Engineer: A histidine lies beside a phenylalanine at this site on the PTS sorbitol transporter subunit IIA, from an unclassified Lactobacillus. The target sequence is: MEFKTKITRIGSDALKAEDQMIVLFGTAVTDEIAEVSLGQEFIDPSTQKKFTIEAGDSILIGSKKYLVNYVGRMTQENMRSIGHVNLIFNTTDNHLASAVYLDGEMDPADISLGTIITYAKS

The starting minibinder, 69 residues long, is: MKSKRKKSKKTLLKEIEKQVEKYKNTKNSEESEEAILAMLVDLLKYVYKYDPEEVEYFLKELKKYLEER

Predicted starting complex, target first:
Amino acid sequence: MEFKTKITRIGSDALKAEDQMIVLFGTAVTDEIAEVSLGQEFIDPSTQKKFTIEAGDSILIGSKKYLVNYVGRMTQENMRSIGHVNLIFNTTDNHLASAVYLDGEMDPADISLGTIITYAKS
Amino acid sequence: MKSKRKKSKKTLLKEIEKQVEKYKNTKNSEESEEAILAMLVDLLKYVYKYDPEEVEYFLKELKKYLEER
């Protein structure tokens, strides 16, 4: 089963190549936090409450594929409730609670309004 | 982003409390408190890059806020 979202908002400070981190929210975001984050909406909203993700799964940003190395303990809960996850690229040992750690570098050029993020089972 | 880190702790705490209220309006279970706190700790530490002592201050105030409402 795959889960697909669409980027609906890009905060003014949300995409910085040096951060190698993307903050995503669906709902429940204040204006302050919206500036440092991206908005995402599930293409099929009925699938959001069923969202799952595990190490070994994949995330596609557009057509670019990343392997999921590690998933924080609160990621599924926050994705199911408010569409929140932190994507961490070229990982460190700092294990955020609501995060997915991906193999490879983030390139801000890969992300625009309307970009599809696919959360795919292995 | 620097200007937001230079706001008073009280001002930032008000913004965080507003974020908590938005989250709670989409959930109504005790499990959501841990998820809310985890979301906010991640933001404070790794997005806003606050010092460990400042993060502990915010955590203490947020837990008190959540428990006393």
């Amino acid at each position: 089963m795959e889960f697909k979202t669409k980027i609906t908002r890009i905060g003014s400070d949300a995409l910085k190549a040096e951060d190698q981190m993307i903050v995503l929210f669906g709902t429940a975001v204040t204006d302050e936090i919206a500036e440092v984050s991206l908005g995402q909406e599930f293409i099929d909203p009925s699938t959001q409450k069923k969202f799952t993700i595990e190490a070994g799964d994949s995330i596609l940003i557009g057509s670019k594929k990343y392997l999921v190395n590690y998933v924080g303990r609160m990621t599924q809960e926050n994705m199911r409730s408010i569409g929140h996850v932190n994507l961490i690229f070229n990982t460190t040992d700092n294990h955020l609670a609501s995060a997915v750690y991906l193999d490879g570098e983030m390139d801000p050029a890969d992300i625009s309004l309307g970009t599809i993020i696919t959360y795919a089972k292995s | 982003m620097k200007s937001k880190r230079k706001k008073s702790k009280k001002t930032l705490l008000k913004e965080i409390e507003k974020q908590v209220e938005k989250y709670k309006n989409t959930k109504n279970s005790e499990e959501s408190e841990e998820a809310i706190l985890a979301m906010l700790v991640d933001l404070l530490k790794y997005v806003y890059k606050y010092d460990p002592e400042e993060v502990e201050y915010f955590l203490k105030e947020l837990k008190k806020y959540l428990e006393e409402r």

How do they meet?

Analyst: The structures and outcomes here are all computed, so every statement about binding is a prediction rather than a measurement. The binder's first helix runs along the target's A28 to I33. Its second crosses that pair, target H84 and F25, and reaches target M74 and L96. Each trial is compared with the parent, the best design so far.

Engineer: K7N/L43Q: keep or toss, binding-wise?

Analyst: Toss; predicted binding worsens sharply. Binder K7 forms a salt bridge with target E32, and L43, in the second helix, rests against target I33. The variant has no reliable placement. Removing the charge or putting a polar amide against a hydrophobic surface could each be responsible.

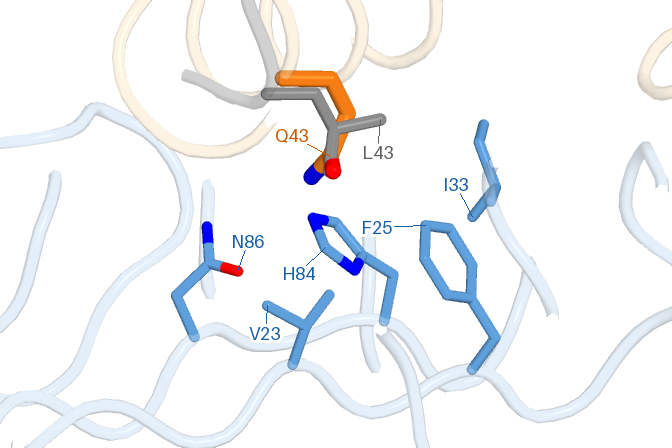
L43Q near target F25, I33 and H84, with the old side chain gray, the new one orange and target residues blue. Dashes in these pictures mark polar contacts in a single prediction; the description keeps to bonds found in a majority of the models.

Engineer: Tell me what K22L/K27G/D42E does to affinity for the target.

Analyst: Lowers it, in the prediction. Leucine preserves lysine's contacts with target A28, V29 and T30, and the loop glycine only grazes target S81. The clearest loss is in the second helix. Binder D42 hydrogen-bonds to the backbone of target A97 and S98, whereas the longer glutamate merely brushes target L96. That makes D42E the suspect, though it isn't isolated.

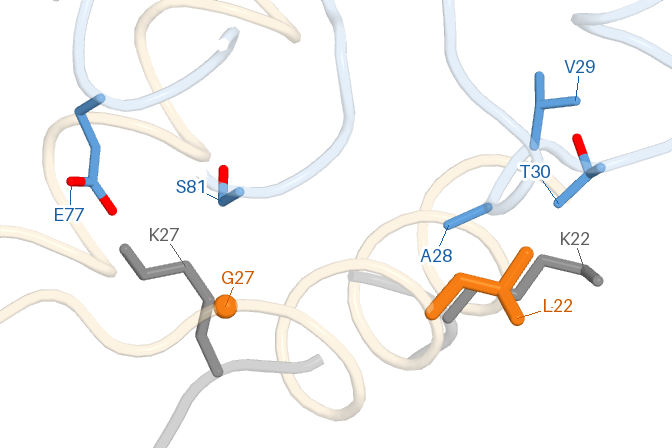
K22L and K27G, with target A28, V29, T30, E77 and S81.

Engineer: What's the effect of K7I/K18E/D42E on binding?

Analyst: Negative, and strongly so as modelled. No dependable pose emerges. The mutations remove binder K7's charge opposite target E32, reverse the charge of K18 at the edge of target T30, and lengthen D42 again. Their shares can't be separated.

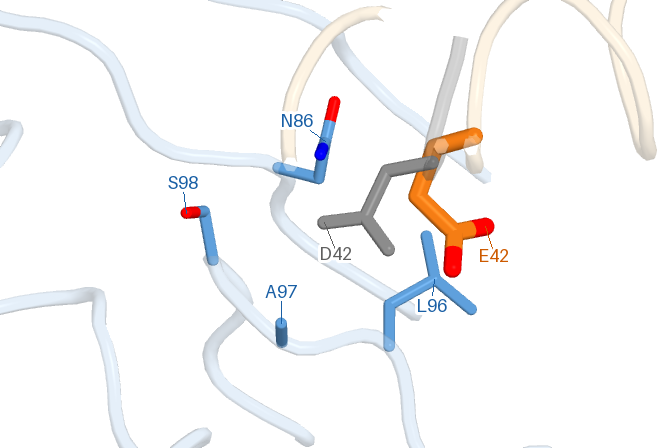
D42E laid onto the parent's pose, near target L96, A97 and S98.

Engineer: Keep or toss E30D?

Analyst: Toss; computed binding worsens. Neither acid in this binder loop touches the target steadily. Elsewhere, binder Y23 loses target N78 and binder K22 loses target T30, but the contacts don't explain why a shorter side chain would cause that.

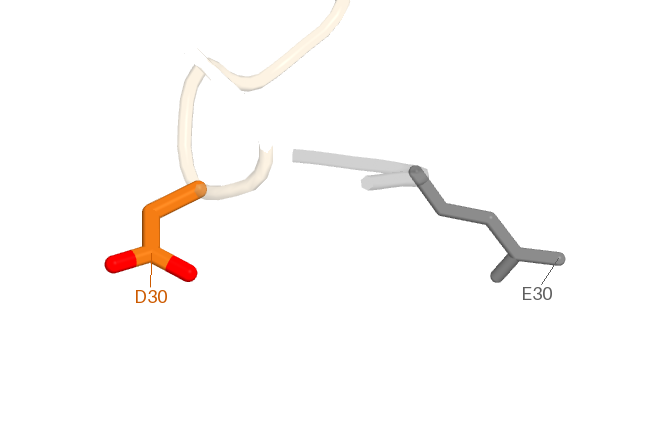
E30D with the parent laid onto the new pose, and no target residue close enough to draw.

Engineer: Tell me what M39T does to affinity.

Analyst: Lowers it, by prediction. Threonine still meets target F25 and H84 from the second helix and adds a hydrogen bond to target N78. However, binder Y23 loses its bonds to target N78 and S81. Flexible methionine probably fits the aromatic pair better, and the new bond may simply displace an old one.

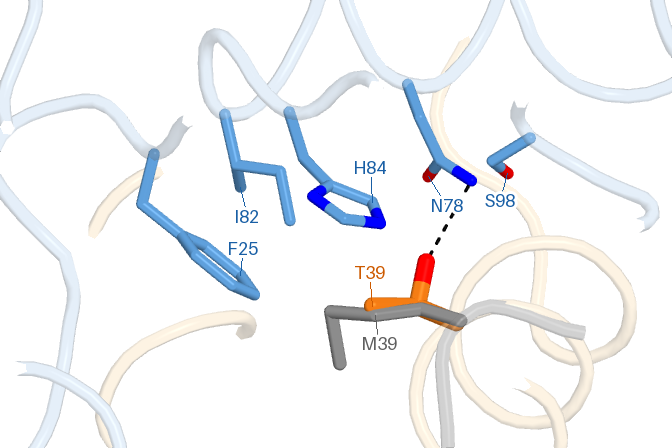
M39T among target F25, N78 and H84.

Engineer: The effect of E34R?

Analyst: Negative, by a wide predicted margin. Binder E34, in the second helix, pairs with target R73 and leans on target M74. With arginine, the model finds no convincing complex, plausibly because attraction becomes repulsion between two positive charges.

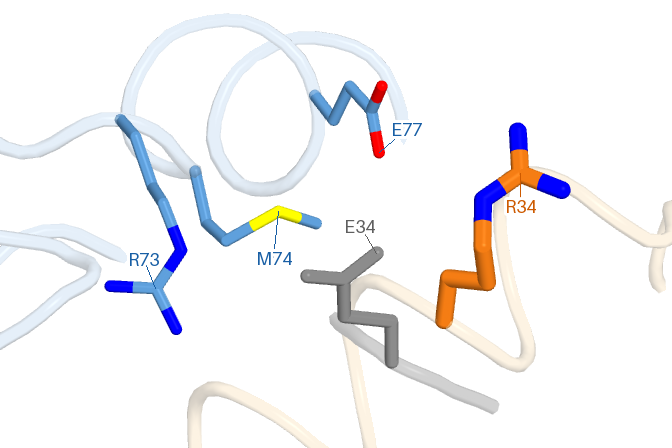
E34R beside target R73, M74 and E77.

Engineer: M1L/A35G: keep or toss?

Analyst: Keep; predicted binding improves, and this becomes the parent. The binder's first residue shifts from target V36 to target D19, while binder Y48 picks up V36. Glycine gives up alanine's contact with target E77 but retains the backbone hydrogen bond to target N78. It may let the second helix settle closer, though either mutation could supply the gain.

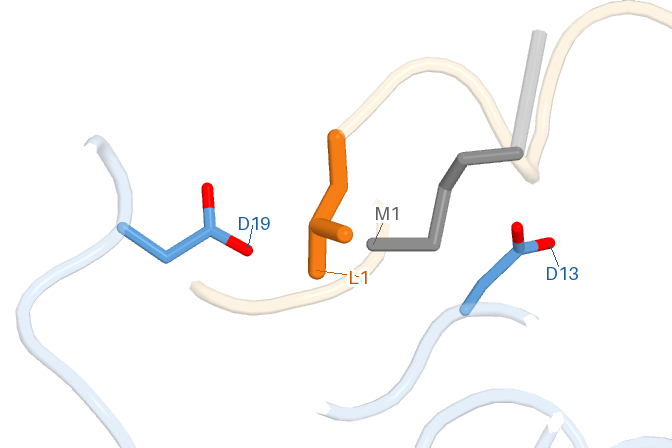
M1L near target D13 and D19, with the parent laid onto the new pose.

Engineer: Tell me what E15N/E34F/Y48M does to affinity.

Analyst: Lowers it greatly in the model, leaving no trustworthy pose. Asparagine removes an acid lying close to target E32, and methionine replaces a ring against target V36. Phenylalanine cannot make the salt bridge with target R73. Given E34R, I suspect that loss, but all three change together.

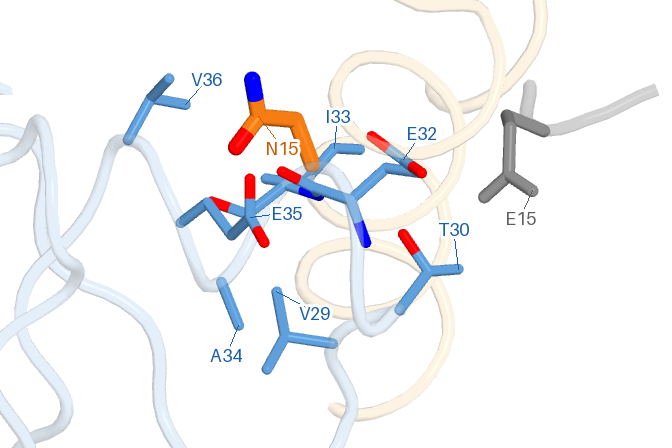
E15N laid onto the parent's pose, near target T30, E32 and I33.

Engineer: What's the effect of Y23M?

Analyst: Negative, as computed. Binder Y23, in the first helix, hydrogen-bonds to target N78 and S81 while touching target I82. Methionine keeps I82 and reaches target F25, but makes neither bond. This partly polar patch seems to suit a ring with a hydroxyl.

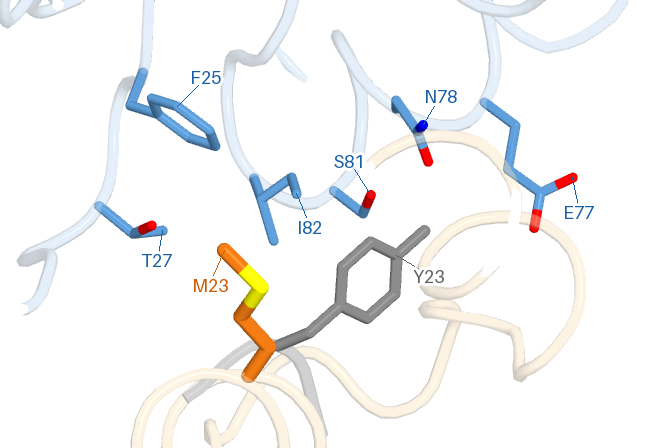
Y23M among target F25, N78, S81 and I82.

Engineer: Keep or toss L43F?

Analyst: Toss; predicted binding worsens severely. In this parent, binder L43 nestles against target F25 and I33, and with phenylalanine no pose is credible. Both side chains are hydrophobic, so the likely trouble is a rigid ring too bulky for the space.

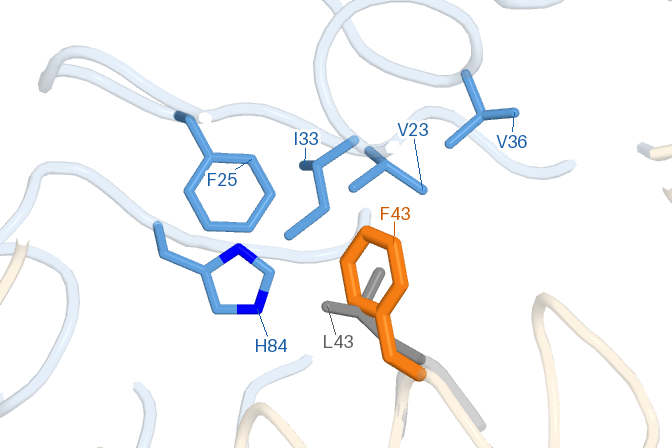
L43F near target V23, F25 and I33.

Engineer: Tell me what E31I does to affinity.

Analyst: Raises it, in the prediction, so it carries forward. The binder's loop glutamate has no lasting contact, whereas isoleucine reaches target I82, probably burying hydrophobic surface. The first helix's contacts also shift: binder L12 gains target E32, while binder K22 leaves target A28, V29 and T30.

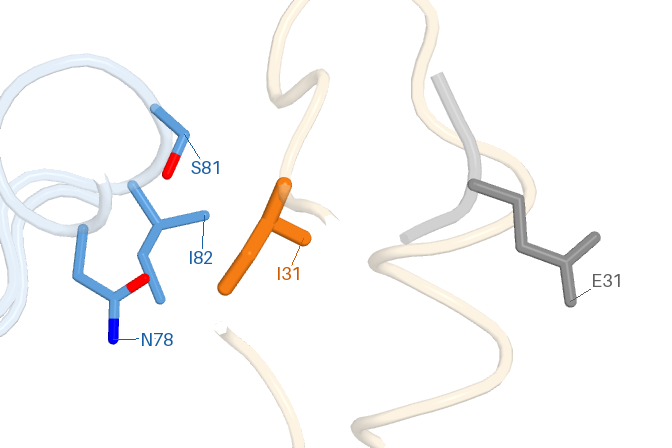
E31I near target N78, S81 and I82, with the parent laid onto the new pose.

Engineer: The effect of D42N?

Analyst: Negative, with a large predicted drop. Asparagine keeps a bond to the backbone of target S98 and gains one to target H84, but abandons target L96 and A97. Backbone NH groups suit a carboxylate, which accepts hydrogen bonds at both oxygens. Together with the glutamate variants, this suggests that both charge and length matter.

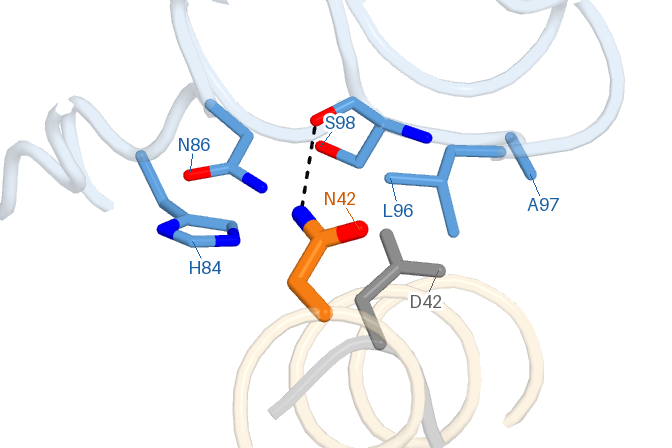
D42N among target H84, N86, L96, A97 and S98.

Engineer: R5K/E15D/Y48F: keep or toss?

Analyst: Keep; modelled binding improves, making this the parent. Binder position 5 has no steady contact either way. F48 holds target V36 but loses tyrosine's bond to the backbone of target E32. Binder E15 sits near the like charges of target D31 and E32, whereas the shorter aspartate hydrogen-bonds to both their backbones and to target T30. That network is a plausible source of the gain, though untested alone.

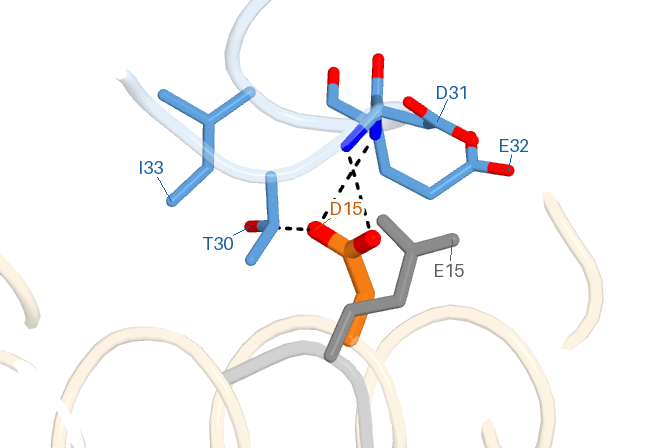
E15D beside target T30, D31 and E32.

Engineer: Tell me what K22L alone does to affinity.

Analyst: Leaves it about unchanged, by prediction, and the parent stays. Binder K22 now has no regular contact, and leucine only skims target T30. This fits the suspicion about D42E earlier, although the parent differs.

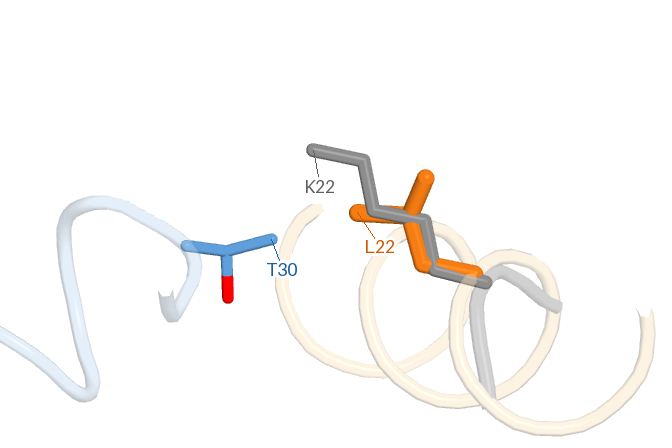
K22L near target T30.

Engineer: What's the effect of E30D/A38S?

Analyst: Neutral, as computed, so neither is adopted. Binder E30 now forms a salt bridge with target K49, which aspartate preserves. Serine, in the second helix, keeps alanine's contact with target M74 and adds a hydrogen bond to target N78. That bond may only repay the cost of shedding water.

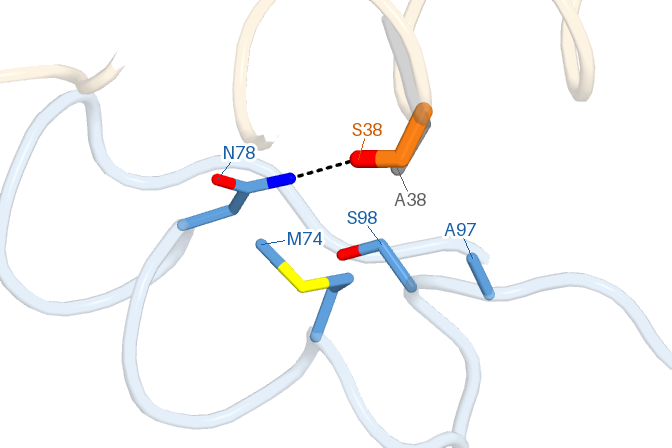
A38S near target M74 and N78.

Engineer: Keep or toss E30D/A38S/M39T?

Analyst: Toss; predicted binding worsens greatly. Only M39T distinguishes this from the previous trial, so it accounts for the drop in this background. Threonine again touches target F25 and H84 and bonds to target N78, while binder D15 loses bonds to target T30 and D31. The shorter residue may unsettle the wider fit.

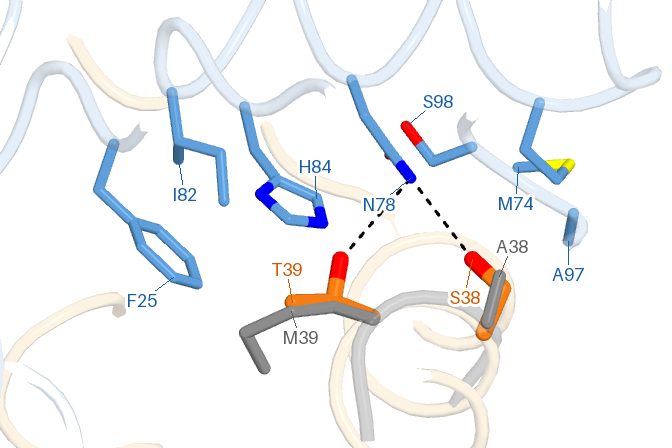
M39T and A38S among target F25, M74, N78 and H84.

Engineer: Tell me what K7M/E30D does to affinity.

Analyst: Leaves it essentially unchanged in the model, so the parent stands. Aspartate again pairs with target K49. Methionine still lies against target E32 but loses lysine's salt bridges to target E32 and E35. Those bridges seem dispensable here, which points toward the other mutations in the K7N and K7I trials.

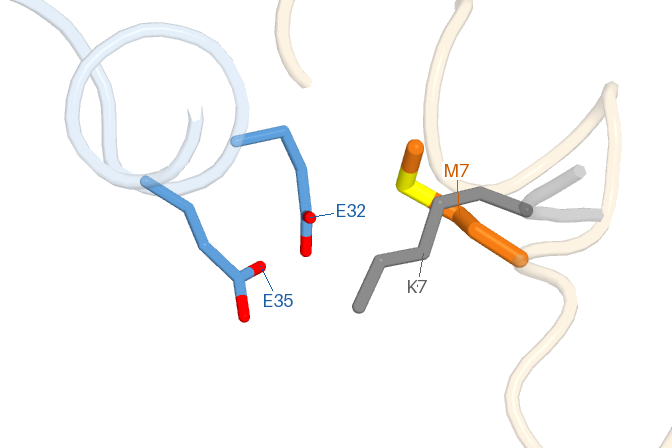
K7M beside target E32 and E35.

Engineer: The effect of L12I/G35S?

Analyst: Neutral, by prediction, and neither carries forward. Isoleucine, in the first helix, touches target E32 as leucine does. Serine retains the backbone bond to target N78 and adds side-chain bonds to target E77 and N78. A small polar residue apparently fits, without a net benefit for this pair.

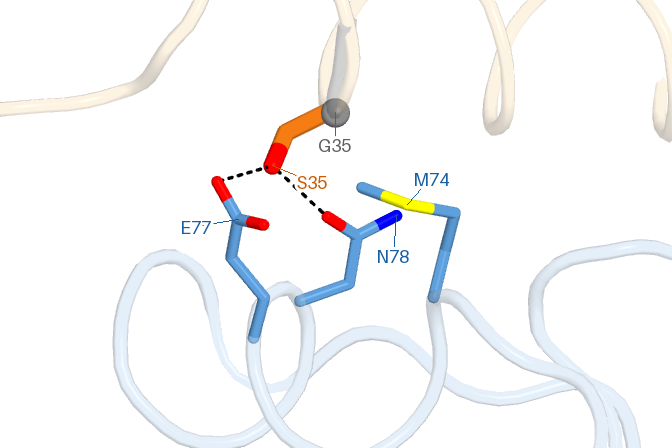
G35S near target M74, E77 and N78.

Engineer: Q19E/S29T: keep or toss?

Analyst: Toss; computed binding worsens sharply. Glutamate keeps glutamine's contacts with target V29, T30 and I33, and the loop threonine just grazes target I82. Binder E30 loses its bridge to target K49. These modest changes hardly explain the drop. A partly buried charge near the target's acidic D31 and E32 may be costly, but Q19E isn't isolated.

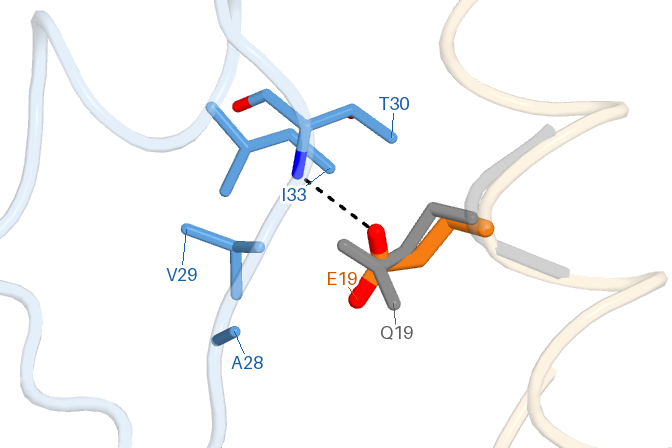
Q19E among target V29, T30 and I33.

Engineer: Which design comes out best overall?

Analyst: The one carrying M1L/R5K/E15D/E31I/A35G/Y48F, which is predicted to bind far better than the start. Its sequence is: LKSKKKKSKKTLLKDIEKQVEKYKNTKNSEISEEGILAMLVDLLKYVFKYDPEEVEYFLKELKKYLEER

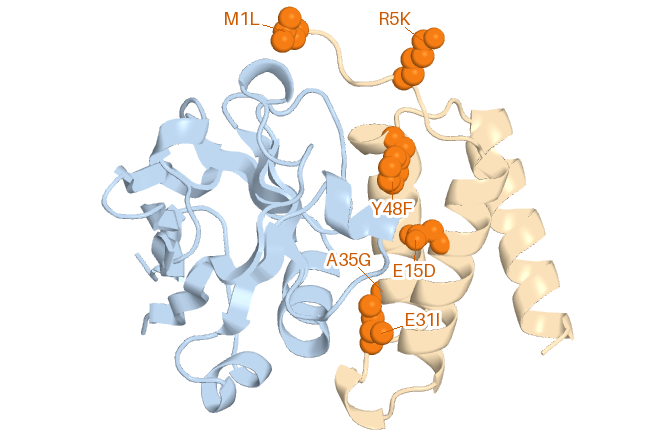
The final complex, with the target pale blue, the binder pale orange and side chains that differ from the start as orange spheres.

Engineer: What does this target want from a binder?

Analyst: On the second helix, the predictions favor aspartate at 42 against the backbone of target A97 and S98, and glutamate at 34 opposite target R73. Between them, they favor methionine at 39 over target F25 and H84, with small residues at 35 and 38. Leucine at 43 suits target I33, and isoleucine at loop position 31 suits target I82.

On the first helix, they favor tyrosine at 23 and, less certainly, aspartate at 15 and neutral glutamine at 19, both by target T30. Binder positions 7, 12, 22 and 30 accept the substitutions tried in the best design's background.

The predictions argue against reversing the charge at 34, neutralizing or lengthening the acid at 42, putting threonine at 39 or crowding 43 with a ring. Extra hydrogen bonds to target N78 bring no predicted gain in these variants, so a good fit appears to matter more than another polar contact.